A minibinder for the POTRA domain of HuxB, swap by swap

The starting design is an 80-residue minibinder that lays one strand alongside a strand of its target and rests a helix on the neighbouring surface. The target is the POTRA domain of HuxB, the heme/hemopexin transporter of Haemophilus influenzae. All structures and binding outcomes here are computed, and none is measured.

Target sequence: FPLKQVQILDRNNQEVVTDELAHILKNYVGKEVSLSDLSNLANEISEFYRHNNYLVAKAILPPQEIEQGTVKILLLKG

Starting design: MKILRVEALDIDGETHTYSASQVANYKDLMEHVIIGDPDTGESSNVKRLTIVAVDDNGNEMAFRFLSKDRKLFKELLDAQ

A model of the two together, with the target as the first chain:
């Protein structure tokens, strides 16, 4: 399905500004995606933070209602 | 990525669950979900569709689609 937007949320469900993720997100936003593509996106975000600053960081796809092609990703930093 | 089930909430407020094998034969799923339950004698309209899936790491996810967004639901299933 056409992915129009990704919202990155913190533990308090507040949107986080994530300019450092732009290179990852550009490969998914504005494109047709599968469930596997969304899972891969979450894994890439997790690996990005694990390599740079957060040894136990994990990005997940929480239960969500899909509206207007927007997908939410919850970023959990250890 | 593995789909575990699809859940359909009908206009009467009842939830219908479709197993992984039923989802794998999505033609039958779409006919069953959209046309409705023949046992009731009425065409059942779906209010909400939910895809429940698990990734290779065991993380469960649920994506819910209102009836007006059922095209997005179908596109996501078809991309599997």
């Amino acid at each position: 399905f056409p992915l129009k937007q990704v919202q990155i949320l913190d533990r308090n469900n507040q949107e986080v500004v994530t300019d450092e993720l732009a290179h990852i997100l550009k490969n998914y936003v504005g494109k047709e995606v599968s469930l596997s593509d969304l899972s891969n996106l979450a894994n890439e975000i997790s690996e990005f933070y694990r390599h740079n600053n957060y040894l136990v960081a994990k990005a997940i796809l929480p239960p969500q209602e899909i509206e207007q092609g927007t997908v939410k990703i919850l970023l959990l930093k250890g | 990525m593995k789909i575990l089930r699809v859940e359909a909430l009908d206009i009467d407020g009842e939830t219908h669950t479709y197993s992984a094998s039923q989802v794998a034969n999505y033609k039958d799923l779409m006919e069953h979900v959209i046309i409705g339950d023949p046992d009731t004698g009425e065409s059942s309209n779906v209010k909400r569709l939910t895809i429940v899936a698990v990734d290779d790491n065991g993380n469960e996810m649920a994506f819910r689609f209102l009836s007006k967004d059922r095209k997005l639901f179908k596109e996501l299933l078809d991309a599997q």

On the binder's fourth strand, Ala62 and Arg64 form backbone hydrogen bonds with target Gln64, and Arg64 also pairs with target Ile66. Between them, binder Phe63 sits among target Leu35, Leu38, Leu61, Gln64 and Ile66. On the binder's third helix, Glu75, Leu76 and Ala79 cover a patch formed by target Phe1, Ser34 and Leu35. Each round alters the parent, meaning the best design so far, and is compared with it.

1. I only have budget for predicted gains in binding. Does Arg64Val with Ala79Val qualify? It doesn't; predicted binding goes down. In the parent, Arg64 lies against target Gln64 and Glu65, and Ala79 against target Ser34. The variant cannot be placed reliably on the target. Valine shortens the first side chain and enlarges the second, and either change could be responsible.

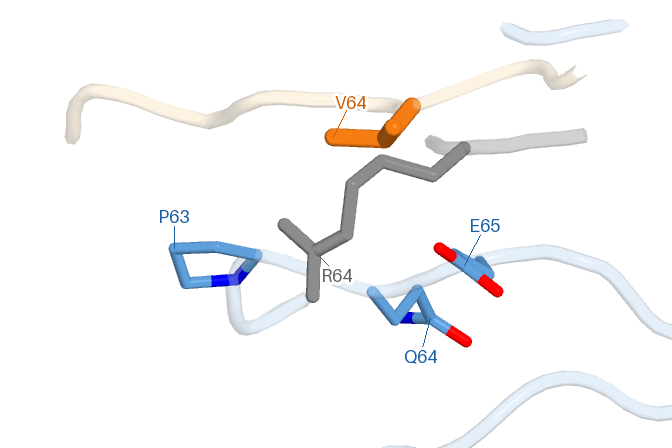
Arg64Val beside target Pro63, Gln64 and Glu65, with the old side chain in gray, the new one in orange and the target's residues in blue. Here and below, any dashes link polar atoms that lie close in one sampled model; some don't hold up in repeat predictions, and the text doesn't count them.

2. Is Phe65Asn expected to increase the binder's affinity for the target? No; a decrease is expected. Binder Phe65, on the fourth strand, rests on target Ile66, and with asparagine there is no dependable model of the complex. A small polar amide is probably a poor partner for that hydrophobic side chain.

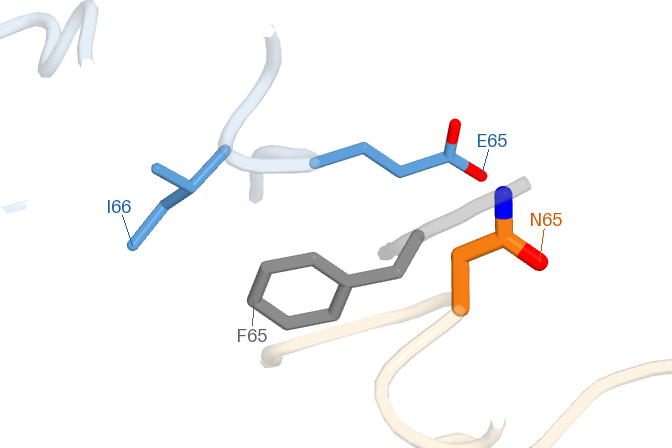
Phe65Asn with target Glu65 and Ile66.

3. True or false: Ala62Gly with Asp69Thr would cost the binder some predicted binding. True, binding is lost in the model. The parent's Ala62 touches target Pro63, while its loop residue Asp69 only grazes target Ile66. The variant's position on the target is uncertain, and this round alone cannot separate the two swaps.

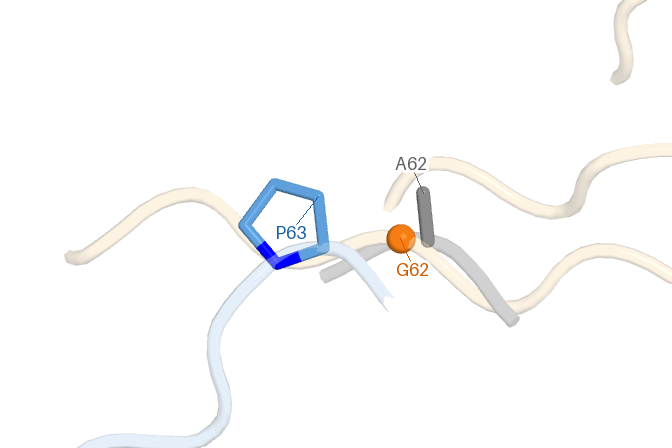
Ala62Gly next to target Pro63.

4. Does Ala62Gly alone earn a place in a budget reserved for better predicted binders? It doesn't; computed binding falls, again without a trustworthy pose. The glycine is therefore enough to do harm. It removes the methyl group that meets target Pro63, and its flexibility may loosen the strand where it pairs with target Gln64.

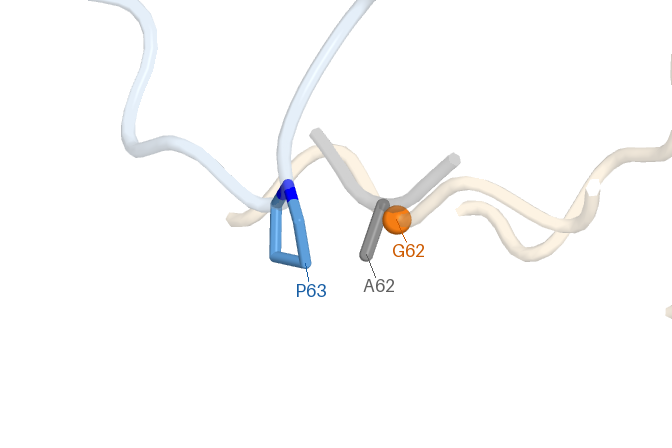
The single swap Ala62Gly, with target Pro63.

5. Should we expect higher affinity from Ala79Glu? No; lower affinity is expected. Ala79, on the binder's third helix, sits against target Ser34. The variant has no convincing bound arrangement to inspect, but a long, charged side chain may be hard to accommodate where a methyl group fits.

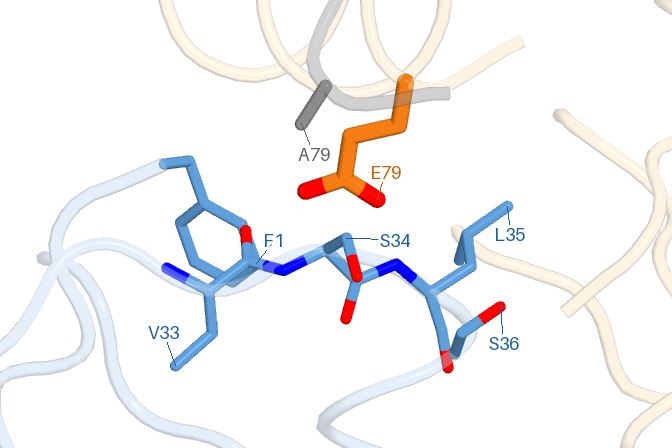
Ala79Glu, with the variant laid onto the parent's pose, near target Phe1, Val33, Ser34, Leu35 and Ser36.

6. True or false: Glu75Arg would weaken predicted binding. False; the predicted gain is large, and this variant becomes the parent. Glu75, on the binder's third helix, touches target Phe1 but holds its negative charge near target Glu32. Arginine forms a salt bridge with that glutamate, so trading repulsion for attraction probably explains the gain. Elsewhere, binder Ile51 and Met61 now reach target Leu35 and binder Phe65 reaches target Phe1, while binder Met1 leaves target Ser36.

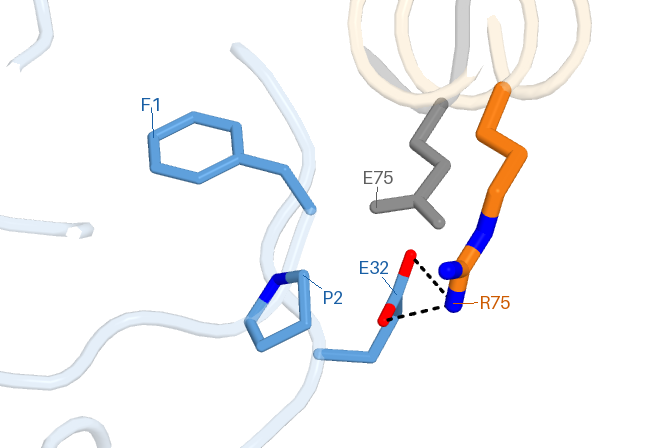
Glu75Arg with target Phe1, Pro2 and Glu32.

7. With Arg75 in place, does Ala62Gly qualify for my budget? It doesn't; predicted binding drops sharply. Glycine keeps the backbone hydrogen bond to target Gln64 but loses the contact with target Pro63. Binder Arg64 also stops packing against target Gln64, and binder Phe65 against target Phe1. Backbone pairing apparently needs the support of a side chain here.

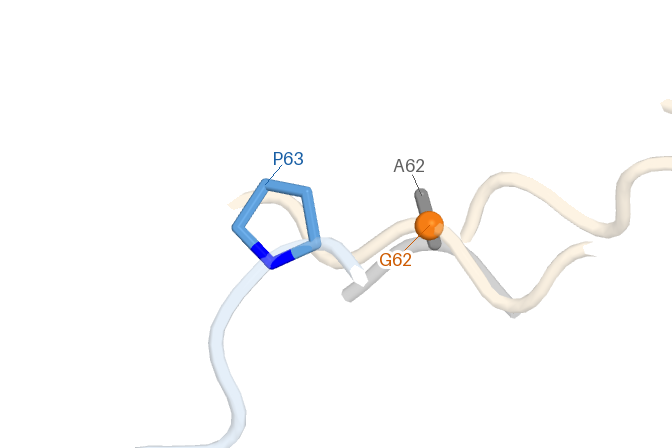
Ala62Gly in the Arg75 design, beside target Pro63.

8. Is Leu66Phe with Arg75Ala expected to raise affinity? No; a large decrease is expected. At binder position 66, on the fourth strand, phenylalanine touches target Glu65 just as leucine does. Binder Ala75 meets target Phe1 but cannot form the salt bridge to target Glu32, and the contacts gained in round 6 disappear. The missing bridge is the likelier cause, although the swaps are not tested apart.

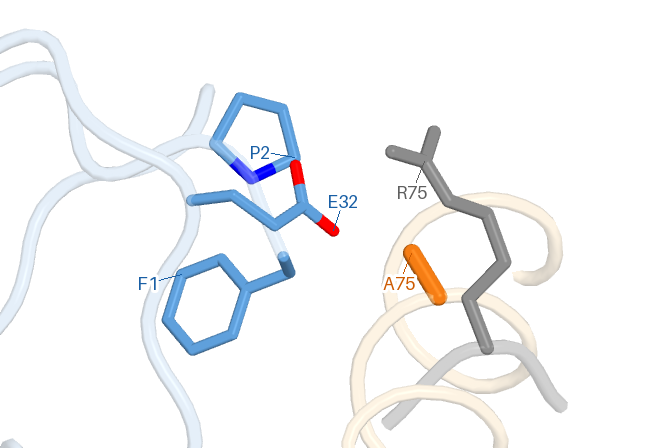
Arg75Ala with target Phe1, Pro2 and Glu32.

9. True or false: Ile34Gly would cost the binder some of its modelled binding. False; predicted binding stays about the same. Position 34, in the binder's second helix, makes no consistent target contact with either residue. Binder Leu72 and Arg75 settle against target Phe1 as binder Phe65 leaves it, and binder Met61 leaves target Leu35. With no clear gain, the parent keeps Ile34.

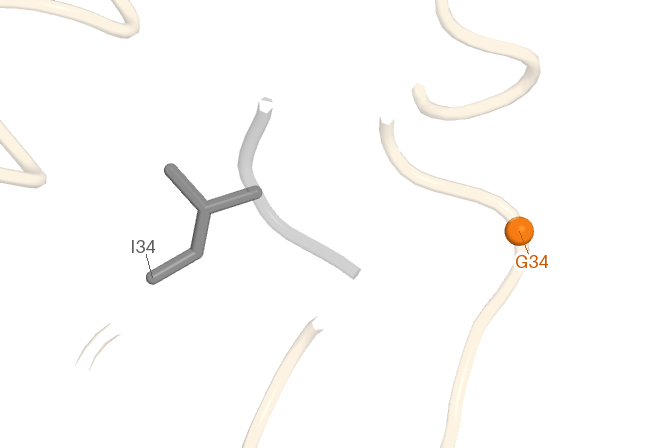
Ile34Gly, with the old binder laid onto the new pose and no target residue near enough to draw.

10. If I pay only for predicted improvements, does Ala53Leu with Ala62Ser qualify? It doesn't; computed binding goes far down, and no reliable complex emerges. In the parent, Ala53 on the third strand just brushes target Leu35, and Ala62 meets target Pro63. Leucine might crowd the first site, or serine might suit the second poorly, but neither can be singled out.

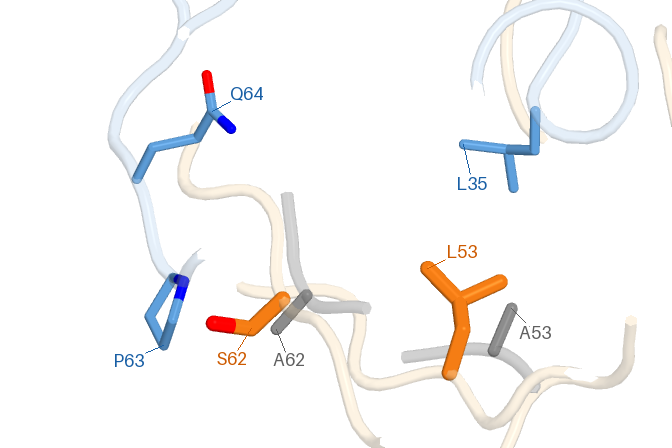
Ala62Ser and Ala53Leu with target Leu35, Pro63 and Gln64.

11. Is an increase in affinity expected from Arg64Met with Leu76Tyr? No; a steep decrease is expected, with the binder's placement left in doubt. Methionine removes a positive charge beside target Glu65. Tyrosine puts a bulky ring where the binder's Leu76 fits against target Phe1, Ser34 and Leu35. Both strand and helix are altered, so the damage could lie in either.

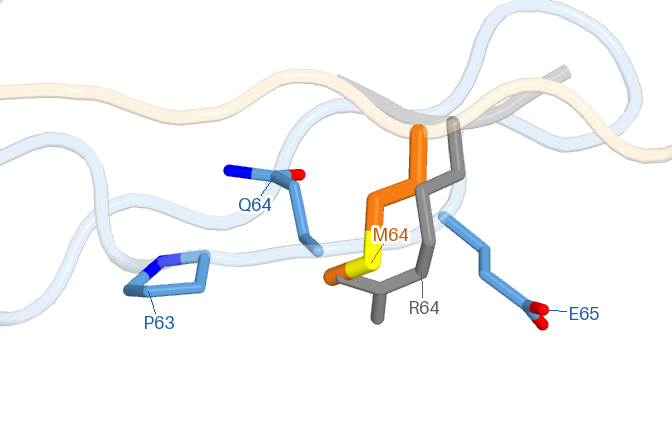
Arg64Met with target Pro63, Gln64 and Glu65.

12. True or false: Phe65Trp would give up some predicted binding. True, and the predicted loss is large. The parent's Phe65 touches both target Phe1 and Ile66, whereas the tryptophan variant finds no credible pose. Taken with the asparagine of round 2, this suggests that the site needs a hydrophobic group of limited size.

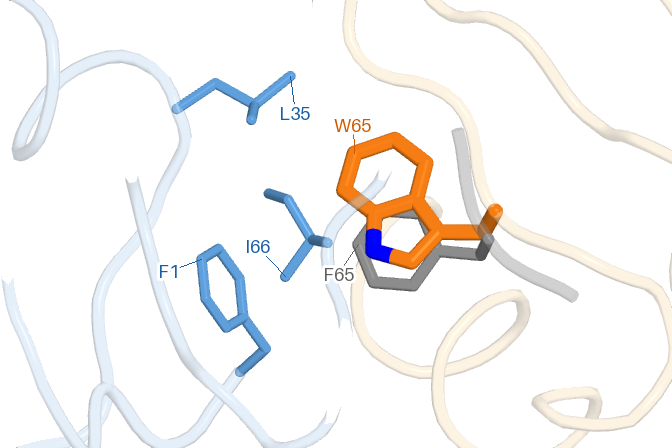
Phe65Trp among target Phe1, Leu35 and Ile66.

13. Is Leu72Phe worth funding as a better predicted binder? It isn't; modelled binding falls a long way. Leu72, on the binder's third helix, only skims target Phe1 and Pro2. A larger ring might seem able to close that gap, yet the variant cannot be positioned with confidence. The rigid ring may need more room than this site offers.

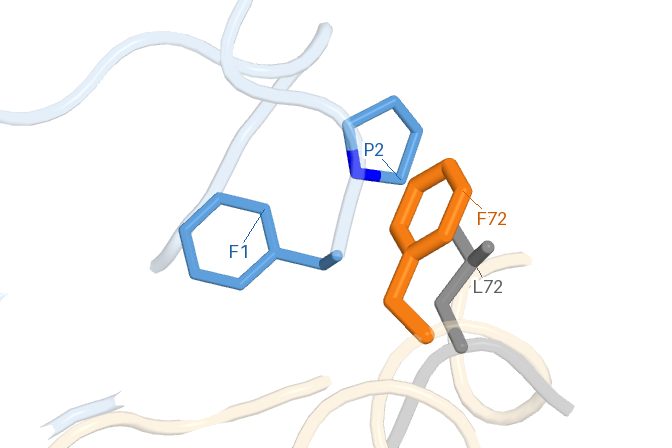
Leu72Phe beside target Phe1 and Pro2.

14. Is Arg64Val on its own expected to strengthen binding? No; much weaker binding is expected, with no settled pose. Valine generally suits strands and could still make the backbone bonds to target Gln64 and Ile66. The loss therefore points to arginine's side chain, which is long enough to lie along target Gln64 and Glu65 and complements the latter's charge.

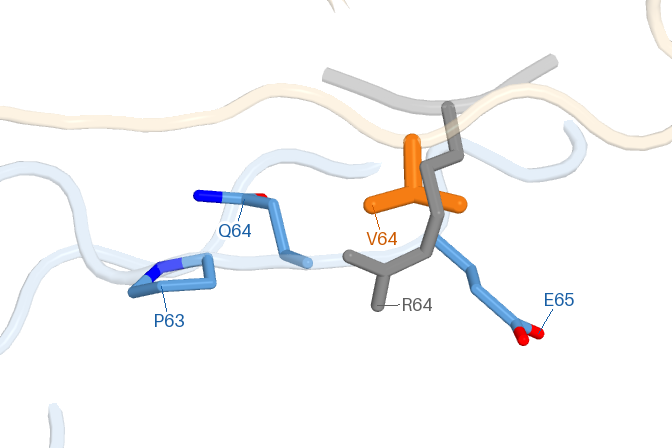
The single swap Arg64Val, with target Pro63, Gln64 and Glu65.

15. True or false: Phe63Tyr would reduce predicted binding. True; a great deal is lost in the model, along with any dependable placement. Binder Phe63 nestles in the largely hydrophobic patch around target Leu35, Leu38, Leu61 and Ile66. Tyrosine adds only a hydroxyl, but a buried hydroxyl needs space and a hydrogen-bond partner, and it may find neither here.

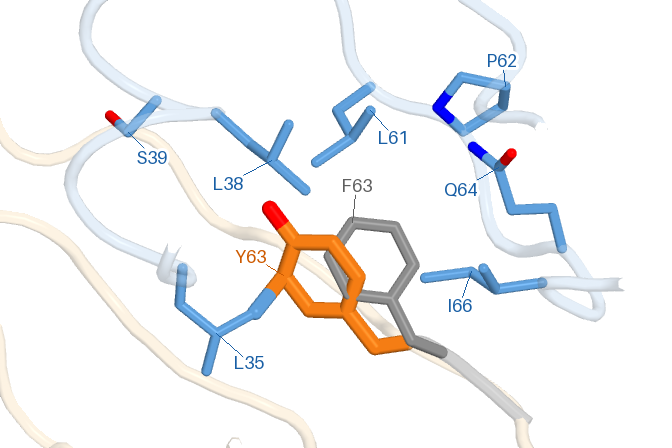
Phe63Tyr among target Leu35, Leu38, Ser39, Leu61, Pro62, Gln64 and Ile66.

16. Does Phe63Asp with Asp69Glu make the cut for my budget? It doesn't; predicted binding goes down steeply, and the bound arrangement is unresolved. Aspartate replaces the binder's ring with a charge facing the target's leucines, which is probably costly. The loop swap lengthens a residue in only glancing contact with target Ile66, though its share of the loss is unknown.

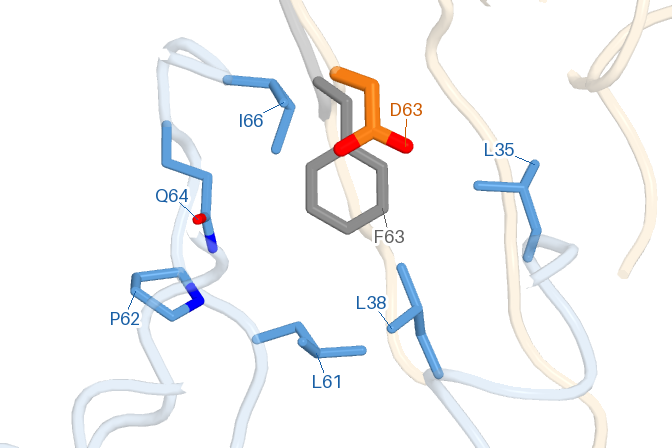
Phe63Asp, with the variant laid onto the parent's pose, among target Leu35, Leu38, Leu61, Pro62, Gln64 and Ile66.

17. Is Ala62Glu with Leu72Asp expected to increase affinity? Yes, a large increase is expected, and both swaps join Arg75 in the new parent. Binder Glu62 keeps alanine's contact with target Pro63 and its backbone bond to target Gln64. Binder Asp72 rests against target Phe1, which leucine only skims. In the binder's loop, Lys68 gains a salt bridge to target Glu67, and Asp69 a hydrogen bond to the backbone of target Gln68. Binder Arg75 also reaches target Phe1, while binder Ile51 and Met61 leave target Leu35. The newly engaged loop may explain the gain, but neither swap can be credited alone.

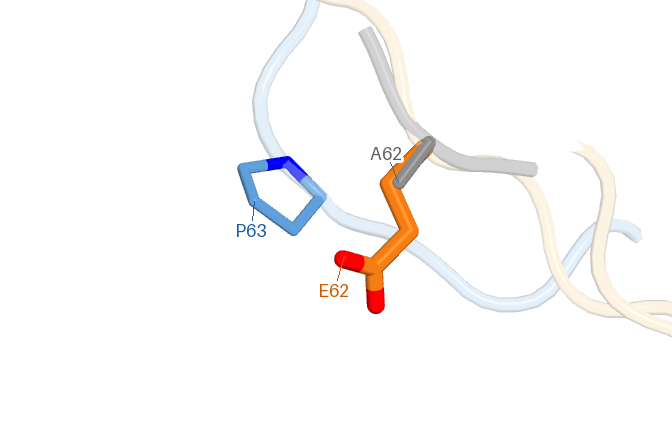
Ala62Glu next to target Pro63.

18. True or false: Arg64Leu would cost this parent some predicted binding. True; the computed loss is severe, and no reliable pose remains. Leucine offers a hydrophobic surface but lacks arginine's reach and charge beside target Gln64 and Glu65. Valine and methionine are also shorter and uncharged, so the same explanation could cover all three.

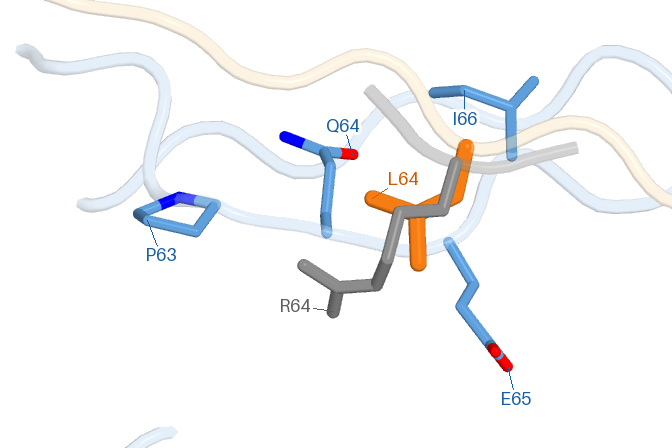
Arg64Leu, with the variant laid onto the parent's pose, beside target Pro63, Gln64, Glu65 and Ile66.

19. I can afford only variants predicted to bind better. Does Asp69Ser qualify? It doesn't; predicted binding goes far down. Asp69 in the binder's loop bonds to the backbone of target Gln68, whereas serine makes no lasting target contact. The salt bridge from binder Lys68 to target Glu67 also disappears, suggesting that aspartate holds the loop in position for its neighbour.

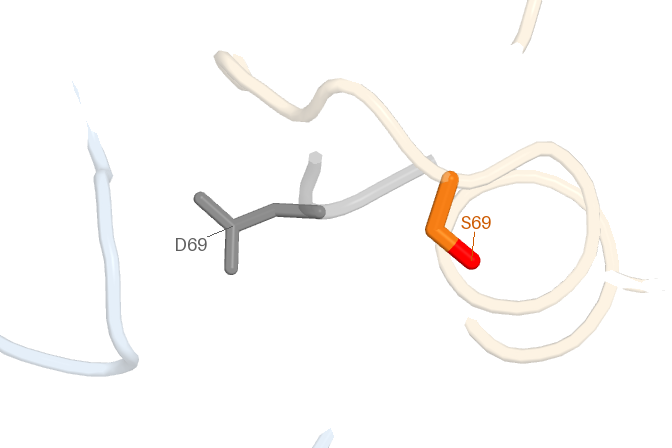
Asp69Ser, with the old binder laid onto the new pose and no target residue near enough to draw.

The best design overall is the parent from round 17, carrying Ala62Glu, Leu72Asp and Glu75Arg. It is predicted to bind far better than the start, and its interface is modelled with confidence.

Final design: MKILRVEALDIDGETHTYSASQVANYKDLMEHVIIGDPDTGESSNVKRLTIVAVDDNGNEMEFRFLSKDRKDFKRLLDAQ

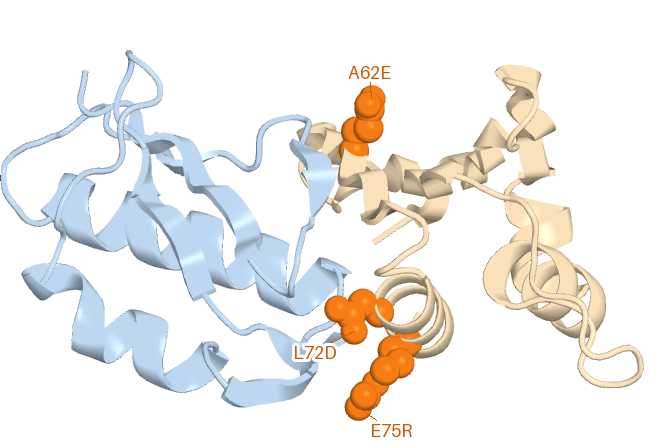
The whole final complex, with the target in pale blue, the binder in pale orange and the side chains that differ from the start as orange spheres.

For this target, the predictions favor a binder strand that pairs with the backbone of target Gln64 and Ile66 and carries closely fitted side chains. They favor phenylalanine at binder position 63 for the leucine-rich patch, and at 65 for target Phe1 and Ile66. Even the close relatives Tyr63 and Trp65 fare much worse. Binder position 64 does best with a long, positive arginine beside target Glu65, and poorly with valine or leucine. Position 62 needs a side chain that meets target Pro63, as alanine and glutamate do and glycine does not.

Around that strand, the predictions favor matched polar partners: binder Arg75 opposite target Glu32, binder Lys68 opposite target Glu67, and binder Asp69 at the backbone of target Gln68. On the binder's helix, the best design has a compact Asp72 by target Phe1, a hydrophobic Leu76 over target Phe1, Ser34 and Leu35, and a small Ala79 against target Ser34, though the support for Asp72 and Leu76 comes from paired swaps. The predictions argue against glutamate at binder position 75 or 79, phenylalanine at 72, and trimming the loop's Asp69 to serine.